A nanobody against an Acinetobacter tetratricopeptide repeat protein

The starting design was a nanobody of 117 residues, modelled against a largely helical surface of a tetratricopeptide repeat protein from Acinetobacter. Every structure here was computed, and every verdict on binding was drawn from those models, never from a measurement.

The target: MFKIHNLFDKFHLLVSDDQLPIQSTEAMDEFLEAQHYQDLLQQHPEQTLEYNYQRNALWNYLSAASRGYPEAQYQLALCYLHGQLGLKQDITQAKKWLELAASHGHLSAQQVLDHQFQQSYFS

The starting nanobody, numbered sequentially along its chain: QVQLQESGGGLVQPGGSLRLSCAASGSISSINAMGWYRQAPGKQRELVAAIYNDGDTNYADSVKGRFTISRDNAKNTVYLQMNSLKPEDTAVYYCTALDLSRSRLYWGQGTQVTVSS

Co-folded model of the target and the binder:
């Protein structure tokens, strides 16, 4: 699958952001790859391609989330929370990924924790 | 704990072939898939091939038609047959295992593949 964010690869080298290491740049590419497979699910709802796209999306989300990319952590958490992309619902895994995303400043992840889990993020 | 043991790397001439092996051991009952990543010096690590428990496979475009992933379920071992090797295939190849129930990717130590005249 092709990579579509060459400009962002160059951006991280120029900005020297302590929140975006080299592994985060790889994580951004993997996140976008996962999004691409989700887009393919919408374009090609055929059952034989659906299973392949779901699993490839999940692999890329998990790899990006494991590298610390907060948007991937959030999306992976939603997949576990709602049983998306063929996952079995798993509230424990969803909460763990939401907490990681929120710890990196992800606002939507914090909102889900506050509403779904009644979590005091600062306690 | 999941342990992944790679073997089969080495030096090969362009156009040649290599076969990589990766044996999985430990708490492997929840592994959903195994596969291979590679990383060349100064480049990003990329997924090369994956095989799921049901035998379905996925390949990077750069290796389609040249590489074949397969699995021996009895041995919990995956293989990567690499044919028609090119200098751009030179990289450290890492075995990986996907565990969705633990939300983890497990990694081997890597094996060097060098394609050079």
């Amino acid at each position: 699958m092709f990579k579509i964010h060459n400009l962002f690869d160059k951006f991280h080298l120029l900005v020297s952001d302590d929140q975006l290491p080299i592994q985060s740049t790889e994580a951004m590419d993997e996140f976008l790859e996962a999004q691409h497979y989700q887009d393919l699910l919408q374009q090609h709802p055929e059952q034989t391609l659906e299973y392949n796209y779901q699993r490839n999306a999940l692999w890329n989300y998990l790899s990006a989330a494991s590298r610390g990319y907060p948007e991937a952590q959030y999306q992976l958490a939603l997949c576990y929370l709602h049983g998306q992309l063929g996952l079995k619902q798993d509230i424990t895994q969803a909460k763990k990924w939401l907490e990681l995303a929120a710890s990196h400043g992800h606002l939507s992840a914090q909102q889900v924790l506050d509403h779904q889990f009644q979590q005091s993020y600062f306690s | 704990q999941v342990q992944l043991q790679e073997s089969g790397g080495g030096l090969v001439q362009p156009g040649g072939s290599l076969r990589l092996s990766c044996a999985a051991s430990g708490s492997i009952s929840s592994i959903n898939a195994m596969g291979w990543y590679r990383q060349a010096p100064g480049k990003q690590r990329e997924l090369v091939a994956a095989i799921y428990n049901d035998g379905d496979t996925n390949y990077a475009d750069s290796v389609k038609g040249r590489f074949t992933i397969s699995r021996d379920n009895a041995k919990n071992t995956v293989y990567l047959q690499m044919n028609s090797l090119k200098p751009e295939d030179t990289a450290v190849y890492y075995c990986t295992a996907l565990d969705l129930s633990r939300s983890r990717l497990y990694w081997g130590q890597g094996t060097q593949v060098t394609v050079s005249s």

The binder gathered A33, Y37, L47, A50, Y52, L98 and L105 around the target's W59. In CDR2, D54 and D56 formed salt bridges with target R55. In CDR3, L100 lay against target L58 and L87, and S103 hydrogen-bonded to target Y80 and W97. Framework residues Q44 and R45 reached target E26. Each step made substitutions in the running best, initially this design, and was compared with it.

We begin with D to Q at position 56, L to Y at position 100 and R to Y at position 104. The variant was a far poorer predicted binder, with no reliable placement on the target. D56 had paired with target R55, L100 had rested on target L58 and L87, and R104 had only grazed target L62. Lost charge or added bulk could have been responsible.

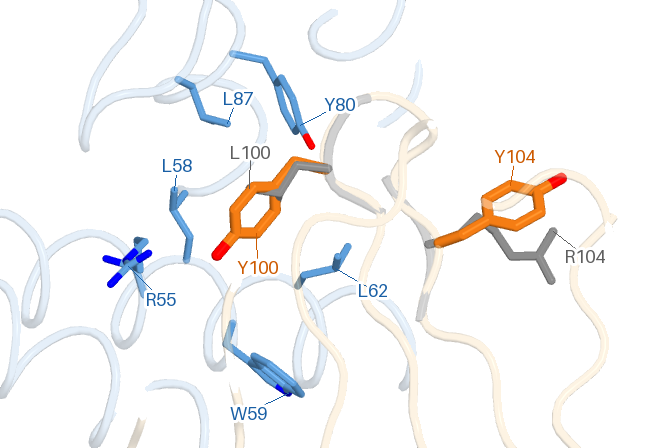
L to Y at position 100 and R to Y at position 104, overlaid on the earlier pose near target L58, L62, Y80 and L87, with old side chains gray, new ones orange and target residues blue. The close-ups each come from a single predicted structure, whose polar contacts are dashed; the discussion ignores those that don't recur across predictions.

The second step, S to T at position 103, was far inferior by the score. The serine had nestled against target Y80 and W97, hydrogen-bonding to both, and with threonine no convincing pose emerged. Threonine keeps the hydroxyl but adds a methyl branch, which suggests there was little room between those rings.

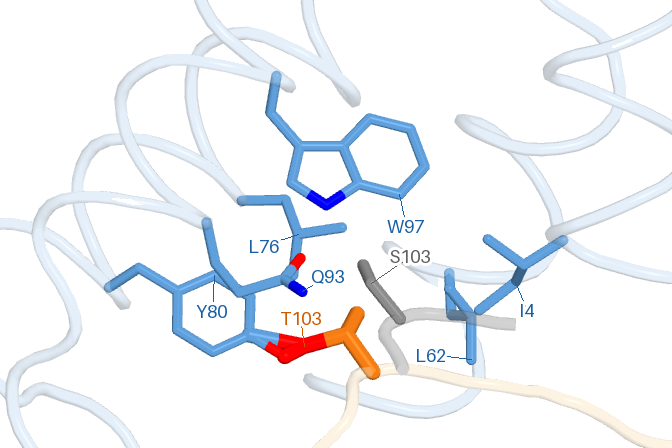
S to T at position 103, with target Y80, Q93 and W97.

Next came N to D at position 32, in CDR1. This gave a far better predicted binder and became the running best. Neither residue held a steady contact with the target, so the contacts do not explain the gain. A negative charge on a loop in the general vicinity of target R55 is one possible reason.

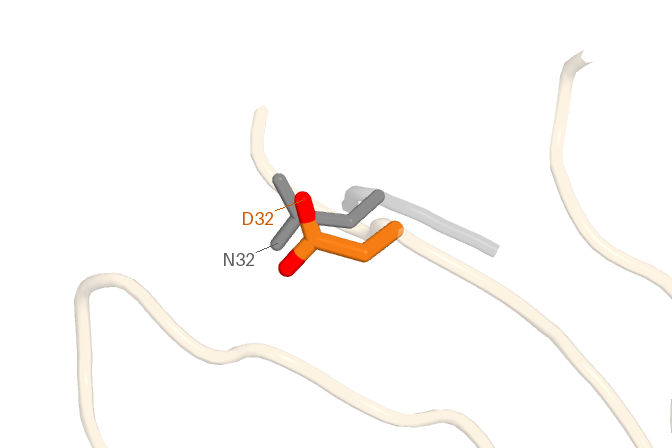
N to D at position 32, with no target residue close enough to draw.

The fourth step combined D to Y at position 54, D to V at position 56 and R to L at position 104. By the score it was far inferior. Both aspartates lost their salt bridges to target R55, and the binder shifted. Y54 merely brushed target Y51, V56 leaned on target Y51 and N52, and L104 remained peripheral. The new hydrophobic contact apparently did not repay the lost polar ones.

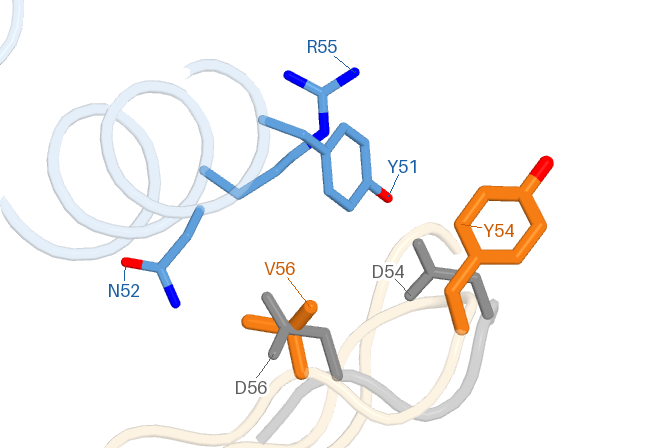
D to V at position 56 and D to Y at position 54, beside target Y51, N52 and R55.

Then L to M at position 98 and R to L at position 102 produced a much poorer predicted binder. M98 covered target W59 and L62 as the leucine had, and L102 gained a backbone hydrogen bond to target K96. Elsewhere, binder Y52 lost its bond to the backbone of target R55. A flexible methionine may have filled the space less well, though it was not tested alone.

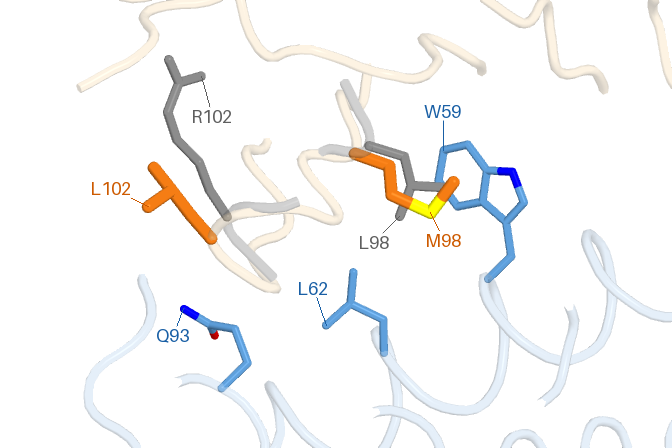
L to M at position 98 and R to L at position 102, with target W59, L62 and Q93.

In the sixth step, Y to F at position 52, T to I at position 57 and R to S at position 104 proved far inferior by the score, leaving the pose uncertain. T57 and R104 had hardly met the target, whereas Y52 had lain against target R55 and W59 and hydrogen-bonded to target N56 and the R55 backbone. Its missing hydroxyl was the likeliest suspect.

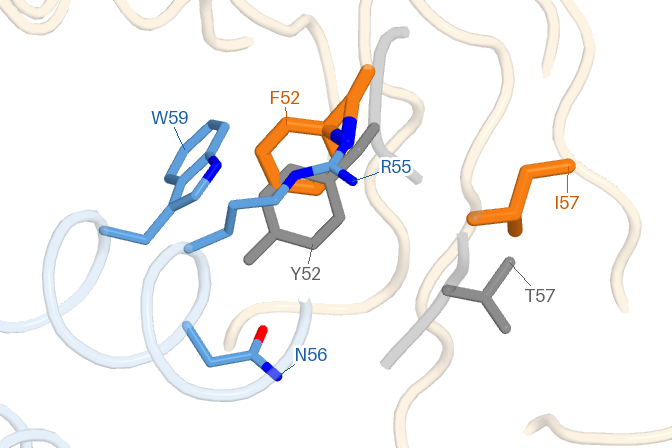
Y to F at position 52 and T to I at position 57, near target R55, N56 and W59.

With D to L at position 54 and L to V at position 105, the design was a poorer predicted binder. L54 gave up the salt bridge to target R55 and found no steady partner. The shorter V105 still met target W59 and L62 but no longer S63. The pose moved, and binder Y37 lost its hydrogen bonds to target W59 and S63.

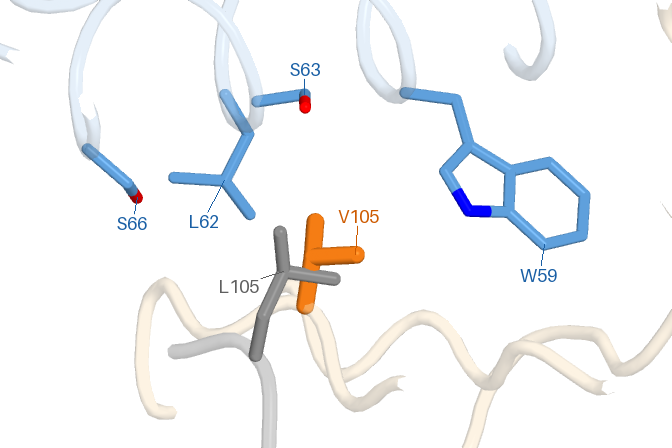
L to V at position 105, with target W59, L62, S63 and S66.

The eighth step paired N to S at position 58 with S to N at position 101. It came out far inferior by the score, and could not be docked with confidence. N58 had rested on target N56, while S101 had only skimmed target D90 and Q93. Such modest contacts did not account for so large a drop.

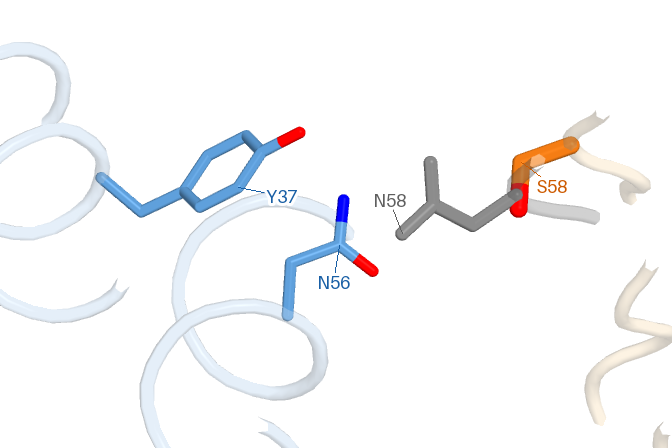
N to S at position 58, beside the target's Y37 and N56.

N to S at position 53 and S to E at position 101 followed, making a far poorer predicted binder. Position 53 stayed clear of the target, and E101 made a backbone hydrogen bond to target Q93. However, framework contacts with target E26, S63 and R67 were rearranged or lost. A glutamate near target D90 may have been electrostatically unwelcome.

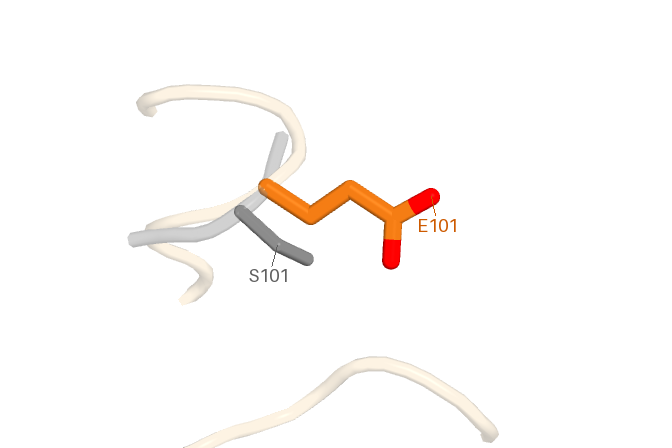
S to E at position 101, with no target residue within drawing range.

The tenth step brought A to M at position 50, N to S at position 58 and L to M at position 100. The result was far inferior by the score and had no trustworthy pose. A50 had sat directly against target W59, where a long methionine might not fit, but the contacts of N58 with target N56 and of L100 with target L58 and L87 were also at stake.

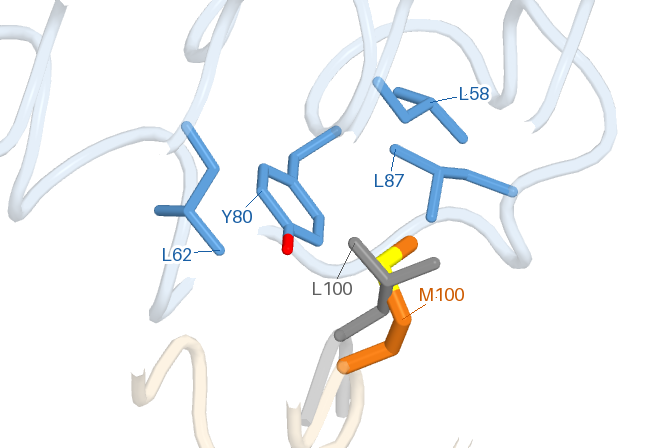
L to M at position 100, overlaid on the earlier pose with target L58, L62, Y80 and L87.

A far poorer predicted binder came from Y to W at position 52 and L to F at position 98. Both original residues had pressed against target W59, and with the larger replacements no pose was dependable. The rings may have crowded the tryptophan, and W52 also lacked the tyrosine's hydroxyl.

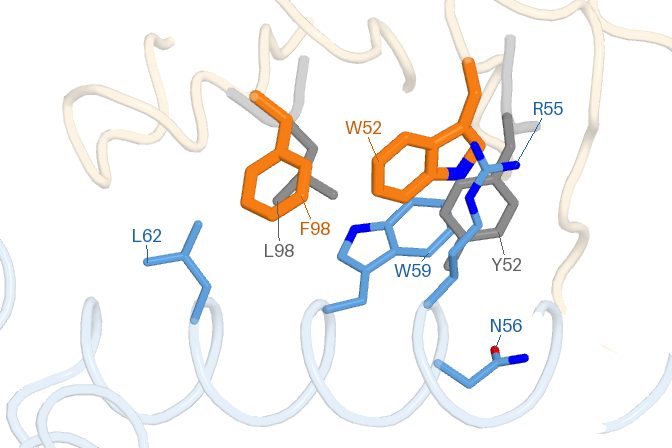
Y to W at position 52 and L to F at position 98, with target R55, N56, W59 and L62.

The twelfth step was A to G at position 33 with R to L at position 102. It was superior by the score and became the running best, retaining D32. G33 eased away from target W59, and L102 again bonded through its backbone to target K96. Binder Y52 gained a hydrogen bond to the backbone of target N56, while S103 traded its bond to target Y80 for bonds to Q93 and K96. Removing a methyl may have let the binder settle around W59, but neither substitution was isolated.

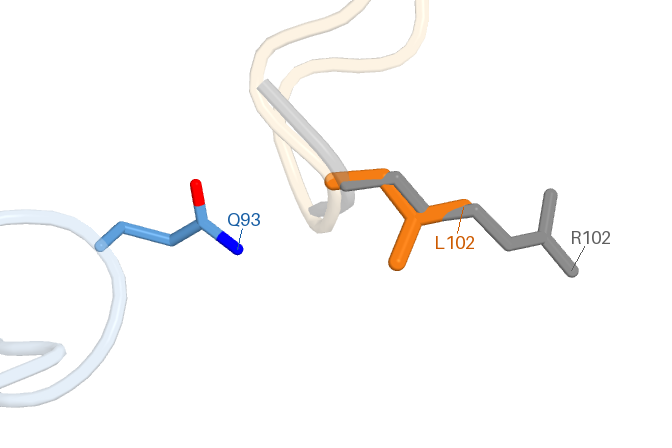
R to L at position 102, near target Q93.

T to A at position 57 and S to V at position 101 left the score essentially level, so the running best stayed. A57 lost a backbone hydrogen bond to target N52, and V101 touched target D90 and Q93 as lightly as serine had. Binder D32 gained a salt bridge to target R55, so gains and losses may have cancelled.

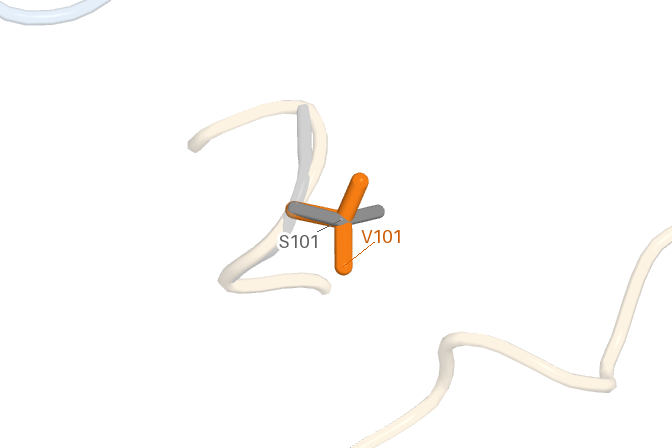
S to V at position 101, with no target residue near enough to show.

The fourteenth step, G to N at position 33, gave a far poorer predicted binder with no credible pose. Glycine had lain just at the edge of target W59. With alanine and glycine both accommodated there, the likely explanation was that asparagine was too large for the gap.

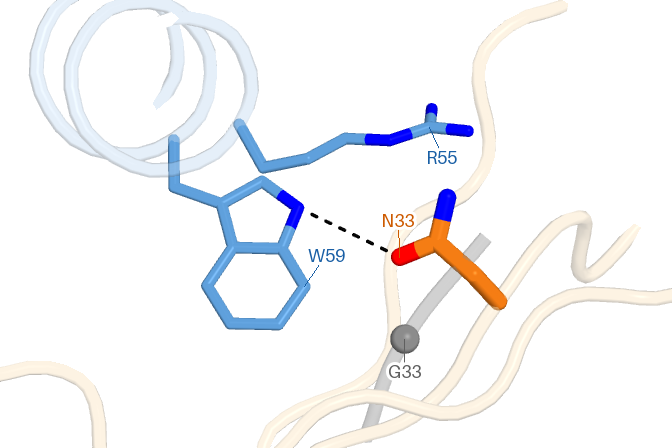
G to N at position 33, beside target R55 and W59.

On its own, Y to V at position 52 was far inferior by the score, and the model lost any firm placement. The tyrosine had spanned target R55, N56 and W59 while hydrogen-bonding to R55 and N56. Valine offers neither the ring nor the hydroxyl, which suggests that this combination helped hold CDR2 in place.

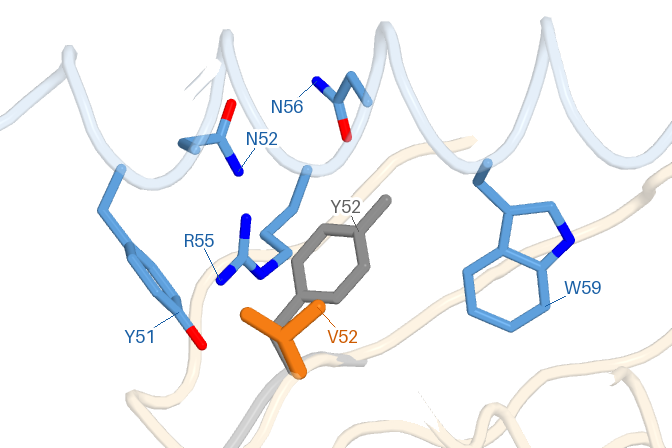
Y to V at position 52, overlaid on the earlier pose with target R55, N56 and W59.

The sixteenth step made D to S at position 56, N to G at position 58 and L to R at position 102, restoring the original arginine. This was a better predicted binder and took over as the running best, with D32 and G33 retained. D56 had by then only been leaning on target N52, and S56 added a hydrogen bond to it. G58 gave up a bond to the target's Y37 and drew back from target N56. R102 lost the backbone bond to target K96, while S103 regained target Y80. Smaller CDR2 side chains may have fitted more comfortably, though the credit belonged to the set.

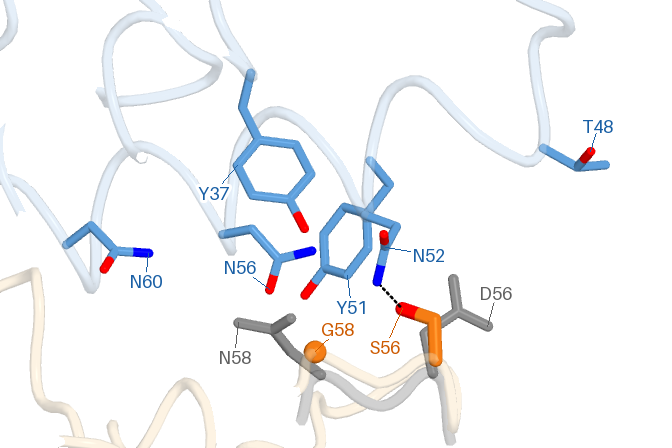
D to S at position 56 and N to G at position 58, with target Y37, N52 and N56.

Next, G to I at position 33, R to K at position 104 and L to I at position 105 yielded a far poorer predicted binder without a settled pose. R104 had been marginal, but L105 had covered target W59 and L62. Isoleucine at 33, like asparagine, probably crowded the tryptophan.

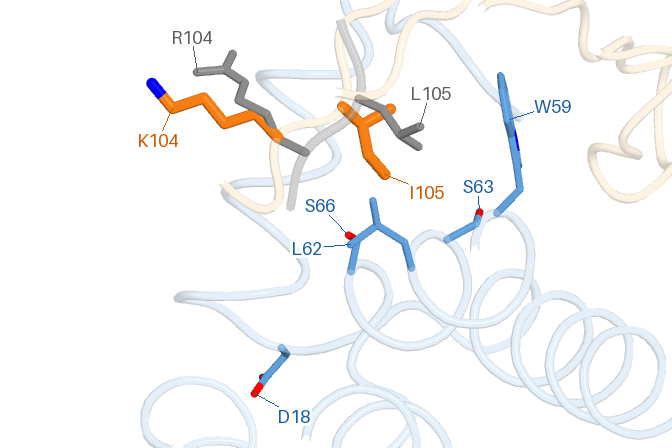
L to I at position 105 and R to K at position 104, near target W59, L62 and S63.

The eighteenth step combined G to R at position 35, Y to L at position 52 and T to P at position 96, and was far inferior by the score. R35 lay against target W59, while P96 largely withdrew from it. L52 touched target N52 and N56 but lost the tyrosine's hydrogen bonds. The binder shifted and its Y37 no longer rested on W59, perhaps displaced by the arginine's bulk.

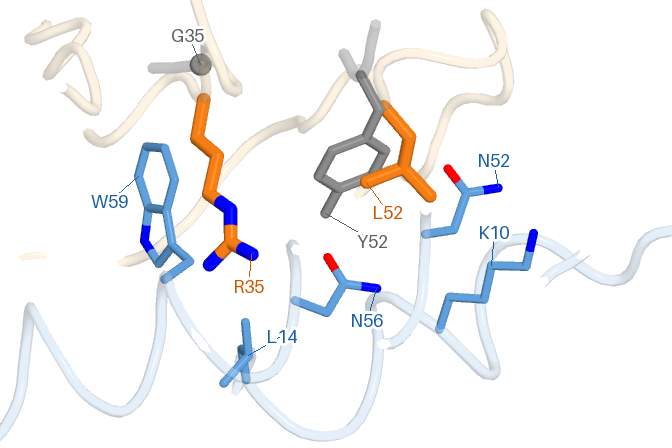
Y to L at position 52 and G to R at position 35, with the old binder overlaid on the new pose near target N52, N56 and W59.

The overall best was the design from the sixteenth step, a far better predicted binder than the start, with a confidently modelled interface. It carried N to D at position 32, A to G at position 33, D to S at position 56 and N to G at position 58.

Its sequence: QVQLQESGGGLVQPGGSLRLSCAASGSISSIDGMGWYRQAPGKQRELVAAIYNDGSTGYADSVKGRFTISRDNAKNTVYLQMNSLKPEDTAVYYCTALDLSRSRLYWGQGTQVTVSS

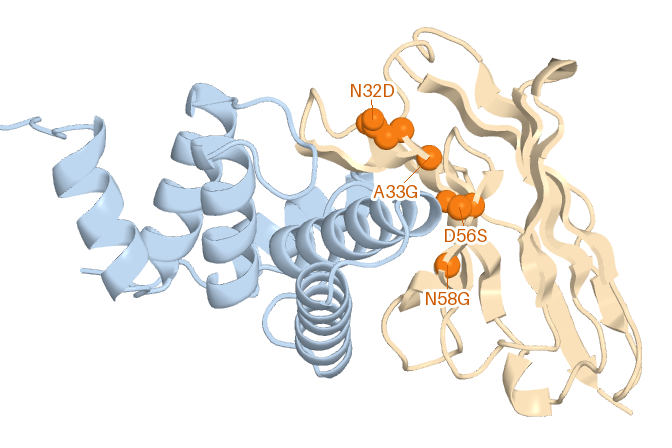
The whole final complex, with the target pale blue, the binder pale orange and side chains that differ from the start as orange spheres.

So what did this target want? The predictions favored a close-fitting cradle for its W59, built from binder Y37, L47, A50, T96, L98 and L105, with very little side chain at 33. They favored tyrosine at binder position 52, offering a ring and a hydroxyl to target R55 and N56, leucine at 100 against target L58 and L87, and a small serine at 103 beside target Y80 and W97. Aspartate at 32 helped without a steady contact, and serine at 56, bonded to target N52, did well alongside glycine at 58.

The clearest things to avoid were a larger residue at binder position 33, branching at 103 and loss of the tyrosine at 52. With less certainty, because those substitutions came in groups, the predictions also disfavored replacing D54 with a hydrophobic residue, exchanging the leucines at 98, 100 and 105, and adding bulk around the target's W59.